# Reading a minibinder interface, substitution by substitution

The surface this binder covers is a largely hydrophobic stretch of strand, flanked by loops and short helical segments that carry positive charges. It belongs to the target, an IPExxxVDY family protein from Bacteroidota. The binder is a 65-residue miniprotein that lays two helices across it.

Target sequence: MPRTAHVLKEKTPGELHLIAIASHEADYRISWLVNSSLKIQLRKVSDHLVSVDAGAEEKSGFPCFHYSDQDALLEYYLVGNHSVKGYLLPKFKNIDYFLHIVGETHADFLKNIVSRLKTAPGIITAFEVVLTEPRLIQLFQFM

Starting binder: NRRRESEEDEERLQQLLDILMDYKKQFRESGDPEERKELYKKMDAVDQEIPELMDKMMREEEEQQ

The two are predicted to dock like this:
């Protein structure tokens, strides 16, 4: 049985740091480019289902890729900004994917990830995005 | 005014992405070391502007909600 209730629930953080990725390449190529650049093995998983509109009854599904780095204790989630029904973050239509890395990281870890992605052929650019609104942060809660 | 400014920022972001894509294409196709050095400077300048614009747009959205 689980030992302590203190580990079962975490509040939504005050900030969420994501990496935005812009590219004109097809979605399957984006995952390949990220894998090559970061030397990871993202694999397609079930769509990320979220309610993007307040009060919406039907959830929108966004493409999702996942990789678990058991040695570093990091979980990588690459989620598409586009679905058949719209955008995860509609203000940023030109952003194709957001990369969320879960786990404890060294200082400047995300800066190093961004630097490696920016040099990949086929990625226009990548940059860190900081979300502070709880409603937006909830859109990026993966299981 | 706010709507106009927001639409201008979105258009600027698209322009910067298009410019950067074109610079990267030229960089991949160039074999001239001096041209590559110049393109790198141009790409770096655009790459610095994009996150600043993005931060501005995110702060504005949060303040309006």
């Amino acid at each position: 049985m689980p030992r302590t209730a203190h580990v079962l629930k975490e509040k939504t953080p005050g900030e969420l740091h994501l990496i935005a990725i812009a590219s004109h390449e097809a979605d399957y190529r984006i995952s390949w480019l990220v894998n090559s650049s970061l030397k990871i093995q993202l694999r397609k998983v079930s769509d990320h289902l979220v309610s993007v509109d307040a009060g919406a009854e039907e959830k929108s599904g966004f493409p999702c890729f996942h990789y678990s780095d058991q040695d570093a204790l990091l979980e990588y989630y690459l989620v598409g900004n586009h679905s058949v029904k719209g955008y995860l973050l509609p203000k940023f239509k030109n952003i194709d994917y957001f990369l969320h890395i879960v786990g404890e990281t060294h200082a400047d870890f995300l800066k190093n990830i961004v630097s490696r992605l920016k040099t990949a052929p086929g990625i226009i650019t990548a940059f860190e995005v900081v979300l502070t609104e709880p409603r937006l942060i909830q859109l990026f809660q993966f299981m | 005014n706010r709507r106009r400014e927001s639409e201008e920022d979105e258009e600027r972001l698209q322009q910067l992405l298009d410019i950067l894509m074109d610079y990267k294409k030229q960089f991949r196709e160039s074999g001239d070391p001096e041209e590559r050095k110049e393109l790198y400077k141009k790409m770096d300048a655009v790459d610095q502007e994009i996150p600043e614009l993005m931060d501005k747009m995110m702060r504005e959205e949060e303040e309006q909600q």

All structures and binding effects here are computed, and none has been tested by experiment. Each design makes substitutions in the reference, the best binder so far, which at first is the starting sequence.

## Design 1: M58V

Met58, in the binder's second helix, rests against target Phe92 and Leu131. State whether M58V is favourable or unfavourable for binding.

Prediction: Favourable, by a large margin. Val58 touches only Phe92, while binder Glu62 gains contacts with target Thr132 and Leu136. A compact, branched side chain may let this end of the helix settle more snugly. This design becomes the reference.

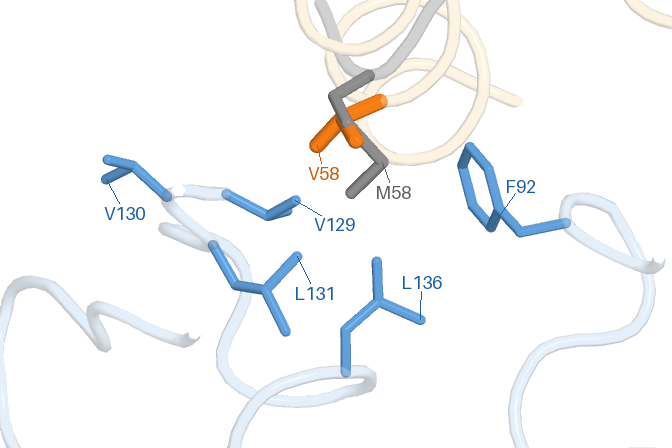
M58V near target Phe92 and Leu131, with the old side chain in gray, the new one in orange and target residues in blue. Throughout, dashed lines are the polar contacts of just the one model drawn; the description keeps to bonds found in a majority of the models.

## Design 2: E61M

Binder Glu61 touches target Leu136 and holds target Arg135 by a salt bridge and a backbone hydrogen bond. True or false: E61M would cost the binder some of its binding.

Prediction: False; binding is retained at about the same level. Met61 lies against target Leu89, Lys91, Phe92 and Leu136, and this nonpolar contact probably offsets the lost bonds to Arg135. The reference stays.

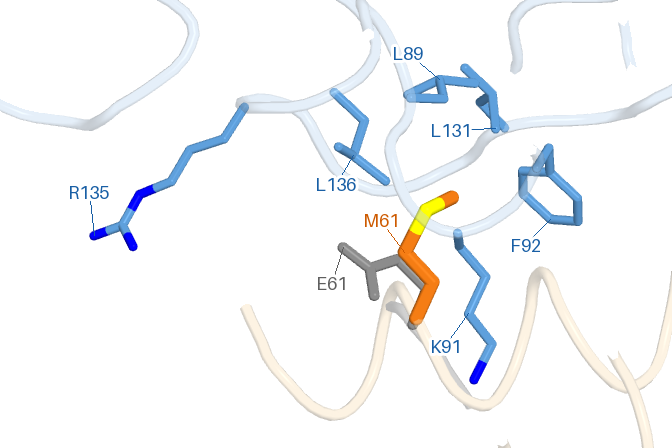
E61M among target Leu89, Lys91, Phe92, Arg135 and Leu136.

## Design 3: D47Q+I50M+E62D

In the second helix, Asp47 forms a salt bridge with target Lys118 and a hydrogen bond with target Thr125. Ile50 touches target Phe127, and Glu62 hydrogen-bonds to target Thr132 and Glu133. If we swap in D47Q+I50M+E62D, does the binder hold on any differently?

Prediction: Yes, it loses much of its hold, and the model cannot place it reliably. Disturbing polar anchors at both ends of the patch may be too much, but no single substitution can be blamed. The design is dropped.

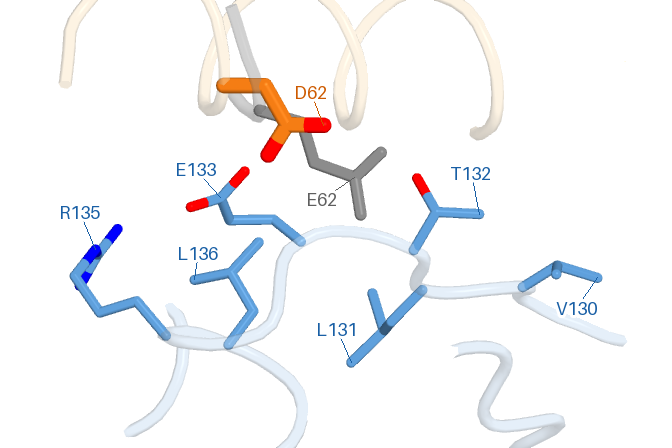
E62D beside target Thr132, Glu133 and Leu136.

## Design 4: E10Q+L13V+I50L

In the first helix, Glu10 grazes target Lys91, Lys93 and Asn94, and Leu13 touches Asn94. Binder Ile50 sits on target Phe127. State whether E10Q+L13V+I50L is favourable or unfavourable for binding.

Prediction: Unfavourable. All three new residues keep the same partners, and a few contacts even appear elsewhere, so the contacts do not explain the loss. The reference is unchanged.

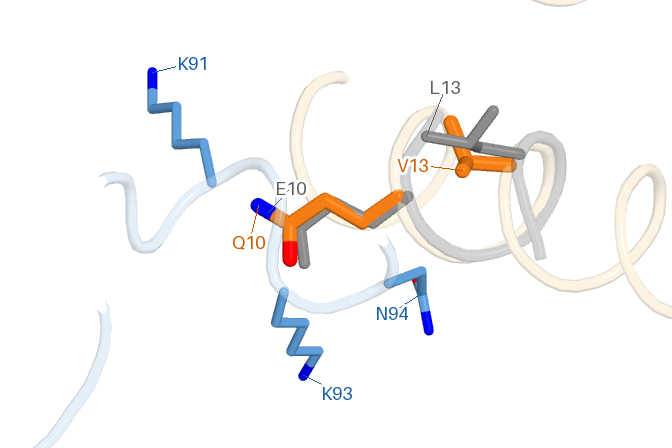
E10Q and L13V near target Lys91, Lys93 and Asn94.

## Design 5: V58I

Binder Val58 touches target Phe92. True or false: V58I would weaken binding.

Prediction: False; binding is about the same. Ile58 also reaches target Val129 and Leu131, to no clear benefit. Valine and isoleucine both branch close to the backbone, unlike methionine, so shape may matter more here than reach. Val58 stays.

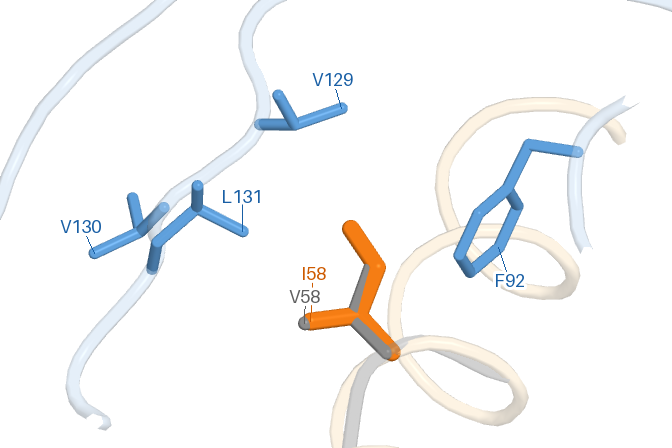
V58I beside target Phe92, Val129 and Leu131.

## Design 6: L20F

Leu20, in the binder's first helix, nestles against target Ile124 and Thr125. Does the L20F variant hold onto the target any differently?

Prediction: Yes, its hold is far weaker. Phe20 touches the same residues, but binder Lys24 loses its hydrogen bond to the backbone of Ile124. The rigid ring may be too bulky and nudge the helix away from the strand. Leu20 stays.

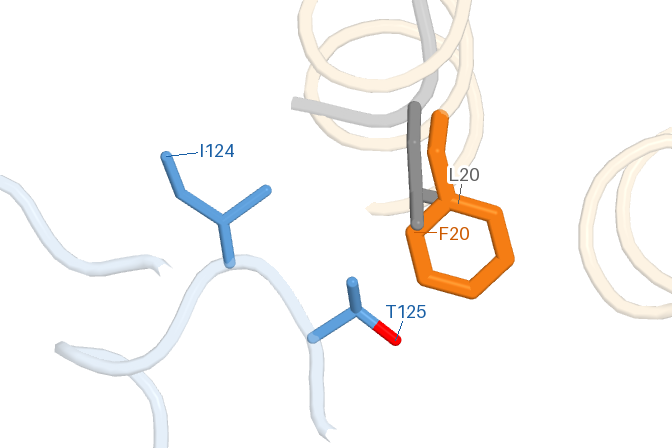
L20F against target Ile124 and Thr125.

## Design 7: E61A

Binder Glu61 pairs with target Arg135 and leans on target Leu136. State whether E61A is favourable or unfavourable for binding.

Prediction: Unfavourable. Ala61 touches only target Lys91. Like methionine, it gives up the salt bridge, but it seems too short to supply much nonpolar contact in return. The substitution is dropped.

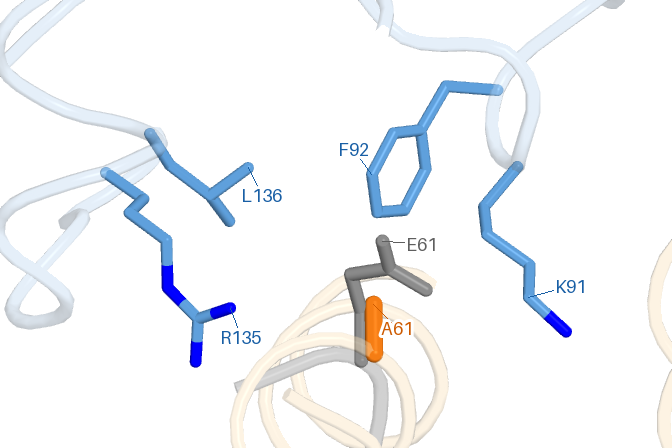
E61A near target Lys91, Arg135 and Leu136.

## Design 8: S6E

Ser6, near the start of the first helix, hydrogen-bonds to target Lys91. True or false: S6E would cost the binder some binding.

Prediction: False; binding is retained, with no clear gain. Glu6 forms a salt bridge with Lys91. At the rim of an interface, where water competes for both charges, such a pair may be worth little more than a hydrogen bond. Ser6 stays.

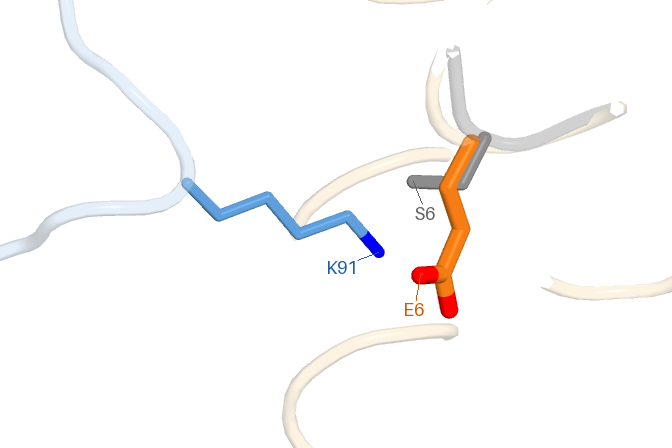
S6E next to target Lys91.

## Design 9: D47E+M54L+V58M

Binder Asp47 bonds to target Lys118 and Thr125. Binder Met54 spans target Phe92, Phe127 and Val129, and Val58 also meets Phe92. If we swap in D47E+M54L+V58M, does the binder's hold change?

Prediction: Yes, it weakens greatly, and no dependable bound arrangement emerges. Restoring Met58 reverses the helpful substitution of Design 1 and plausibly contributes, though the other two may also hurt. The reference stands.

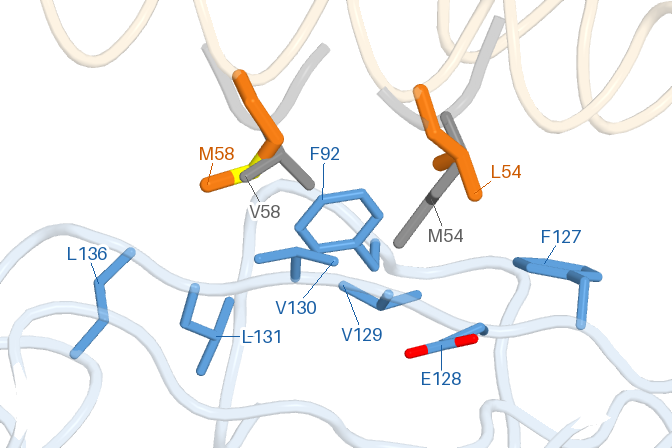
M54L and V58M near target Phe92, Phe127, Val129 and Leu131.

## Design 10: E10D

Binder Glu10 makes only glancing contact with target Lys91, Lys93 and Asn94. State whether E10D is favourable or unfavourable for binding.

Prediction: Unfavourable. Asp10 still brushes Lys91 and Asn94 but no longer Lys93. Such faint contacts explain little; aspartate's shorter reach or its poorer fit in helices may be responsible. The substitution is dropped.

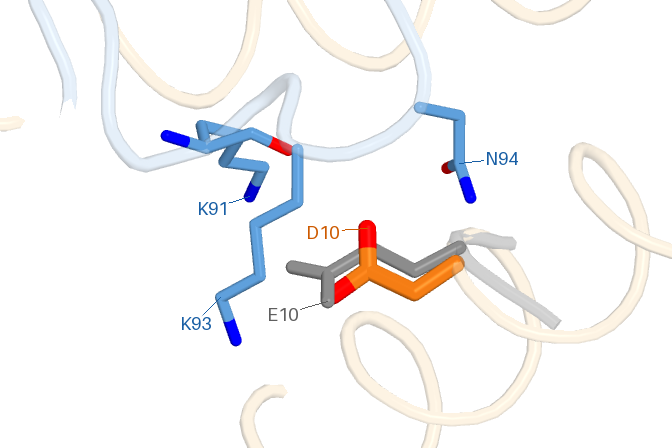
E10D near target Lys91, Lys93 and Asn94.

## Design 11: M21R

Met21, in the binder's first helix, lies against target His24 and Ile124. True or false: M21R would reduce binding.

Prediction: False; it gains binding. Arg21 keeps the Ile124 contact, presumably through the nonpolar stem of its side chain, but shows no steady contact with His24 in this model. The contacts do not account for the gain. This design becomes the reference.

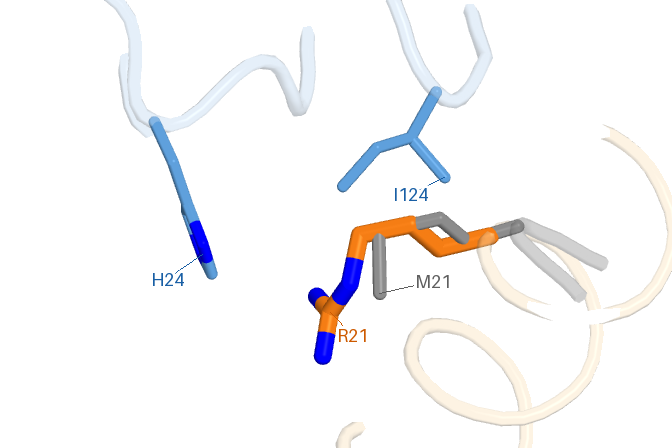
M21R beside target His24 and Ile124.

## Design 12: E10Q+M54A+E61M

In the reference, Glu10 touches target Lys91, Met54 covers target Phe92, Phe127 and Val129, and Glu61 pairs with target Arg135. Does the E10Q+M54A+E61M variant hold on any differently?

Prediction: Yes, it holds on better. Gln10 keeps Lys91 and adds a backbone hydrogen bond with target Asn94, while Ala54 touches only Phe127. Met61 contacts target Leu89, Lys91, Phe92 and Leu136 and retains the backbone hydrogen bond with Arg135.

E61M alone looked neutral earlier, and the other two are not tested singly, so the credit belongs to the set. Perhaps less bulk at position 54 helps Met61 settle in. All three carry forward into the new reference.

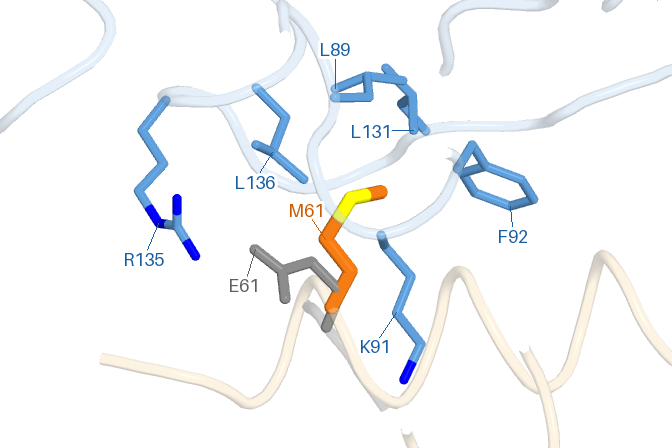
E61M among target Leu89, Lys91, Phe92, Arg135 and Leu136.

## Design 13: M61S

Binder Met61 now lies among target Leu89, Lys91, Phe92 and Leu136. State whether M61S is favourable or unfavourable for binding.

Prediction: Unfavourable. Ser61 reaches only Lys91, and binder Met57 and Glu60 lose their contacts with that lysine. Together with the alanine result, this suggests that position 61 needs a long side chain. Met61 stays.

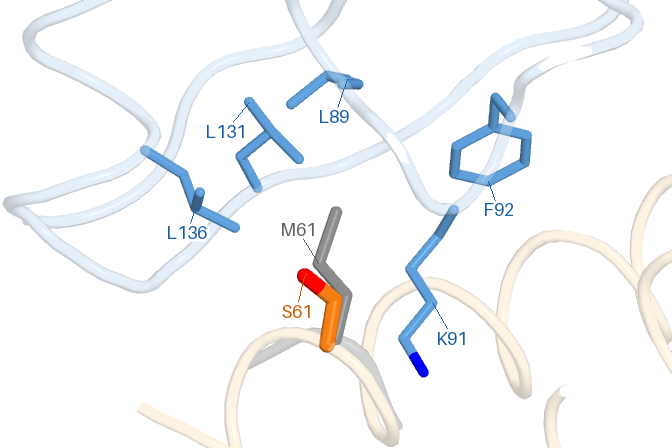
M61S near target Leu89, Lys91, Phe92 and Leu136.

## Design 14: R21Y+Y23H+D47N

In the current reference, Arg21 touches target Ile124 and hydrogen-bonds to target His24. Binder Tyr23 has no consistent partner on the target, and Asp47 hydrogen-bonds to target Thr125. True or false: R21Y+Y23H+D47N would cost some binding.

Prediction: False; binding is retained at about the same level. Tyr21 touches His24 and Ile124, His23 stays clear, and Asn47 keeps the Thr125 bond, suggesting that a charge at position 47 is dispensable here. Binder Lys24 loses its bond to the Ile124 backbone, so that loss alone may not explain Design 6. The reference stays.

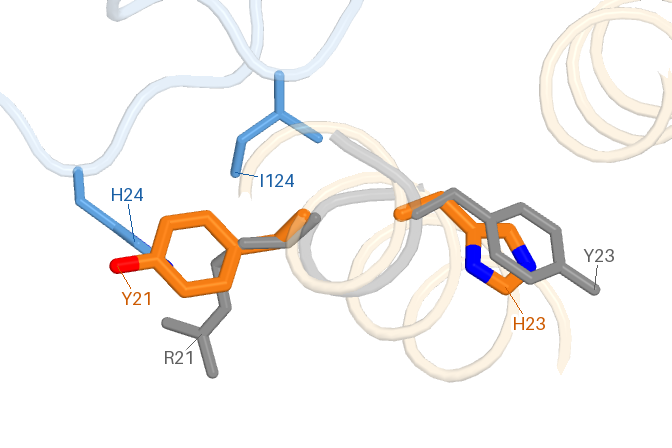
R21Y and Y23H, with target His24 and Ile124.

## Design 15: R21Y

Binder Arg21 contacts target His24 and Ile124, with a hydrogen bond to the histidine. If we swap in R21Y alone, does the hold change?

Prediction: Not really; it is much as before. Tyr21 meets both residues without the hydrogen bond, so a ring laid over them seems to serve equally well. Arg21 stays.

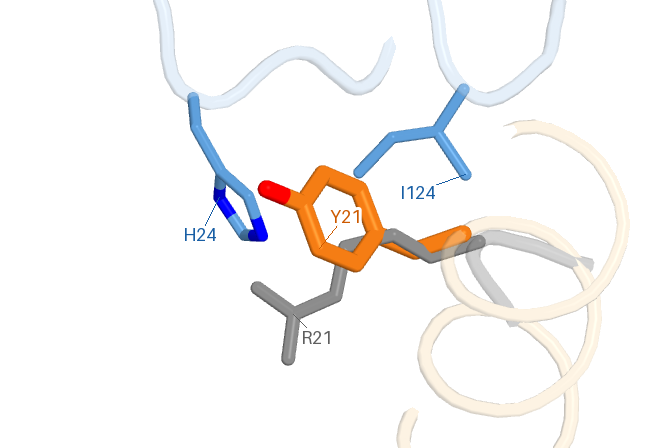
R21Y against target His24 and Ile124.

## Design 16: L13M

Binder Leu13 touches target Phe92 and Asn94. State whether L13M is favourable or unfavourable for binding.

Prediction: Neither; it looks neutral. Met13 keeps Asn94 and loses Phe92, while binder Ala54 picks up Phe92 and binder Gln65 reaches target Arg135. These small shifts may cancel out. Leu13 stays.

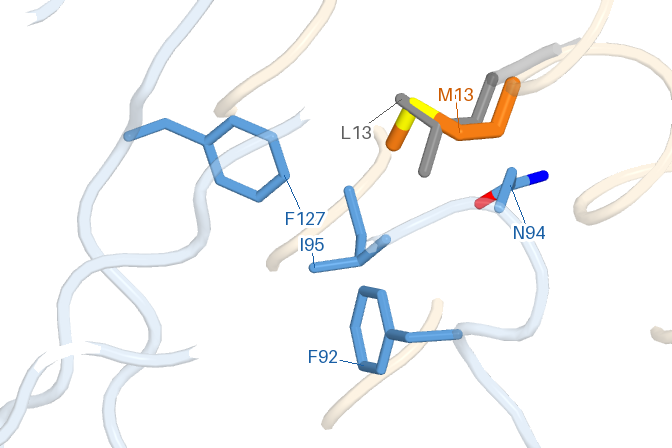
L13M near target Phe92 and Asn94.

## Design 17: R21M

Binder Arg21 rests on target Ile124 and bonds to target His24. True or false: R21M, a return to the starting residue, would weaken binding.

Prediction: False; binding is about the same. Met21 touches both residues without the hydrogen bond. Arginine's advantage in Design 11 therefore seems to depend on the surrounding sequence, or to be less secure than it first appeared. The reference is unchanged.

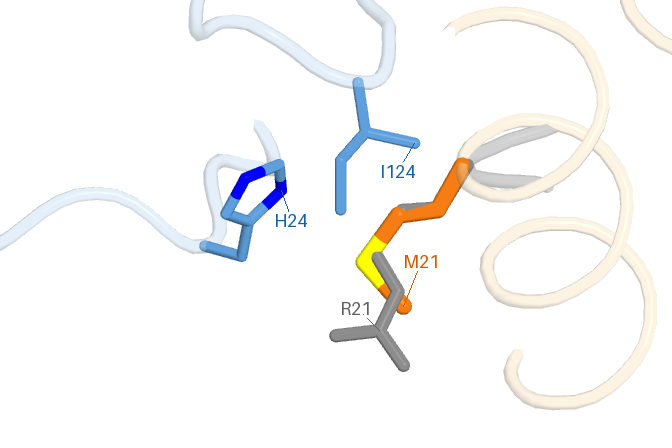
R21M beside target His24 and Ile124.

## Design 18: S6D+R21Y+E60V

Binder Ser6 hydrogen-bonds to target Lys91, binder Glu60 forms a salt bridge with the same lysine, and Arg21 meets target His24 and Ile124. Does the S6D+R21Y+E60V variant hold on any differently?

Prediction: Not really; the hold is similar. Asp6 gains a salt bridge with Lys91, Val60 gives one up while still touching the lysine, and Tyr21 covers His24 and Ile124. One charge pair may simply replace the other. The reference stays.

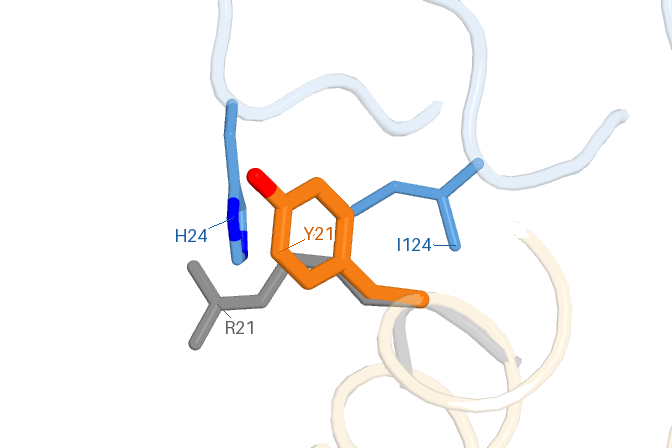
R21Y with target His24 and Ile124.

## What this target wants from a binder

The best binder overall is Design 12, which carries E10Q+M21R+M54A+M58V+E61M and is predicted to bind far better than the starting sequence, with a confidently modelled interface.

Final binder: NRRRESEEDQERLQQLLDILRDYKKQFRESGDPEERKELYKKMDAVDQEIPELADKMVREMEEQQ

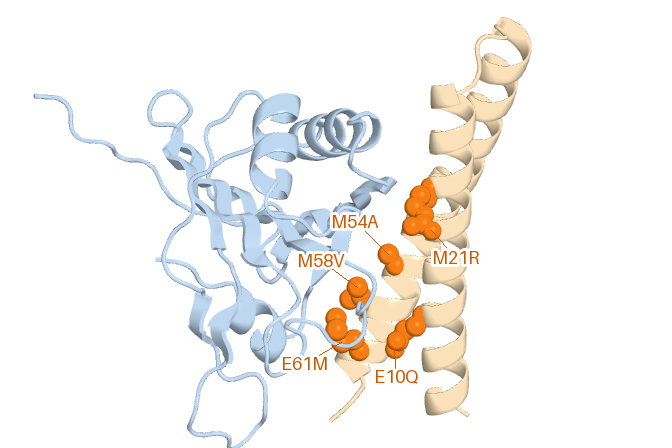
The whole final complex, with the target in pale blue, the binder in pale orange and the side chains that differ from the start as orange spheres.

The predictions favor well-fitted nonpolar side chains over the strand and neighbouring Phe92 loop of the target. On the binder's first helix, Leu17 and Leu20 cover target Ile124. On the second, Ile50 and Ala54 meet target Phe127, while Met57 and Val58 meet target Phe92. Position 58 does best with valine or isoleucine. Position 61 needs length, either methionine reaching target Leu89, Phe92 and Leu136 or glutamate pairing with target Arg135.

Polar contacts frame this core. Binder Lys24 bonds to the target backbone, Asp47 (or asparagine) to target Thr125, and Glu62 to target Thr132 and Glu133, though none is tested alone. Binder position 21 accepts long or aromatic side chains, position 13 accepts leucine or methionine, and an added salt bridge from position 6 brings no predicted gain.

The predictions argue against phenylalanine at binder position 20, methionine at 58, alanine or serine at 61, and aspartate at 10. Lengthening residue 47 also calls for caution, although it appears only in combinations. Throughout, fit seems a better guide to predicted binding than the number of residues touched.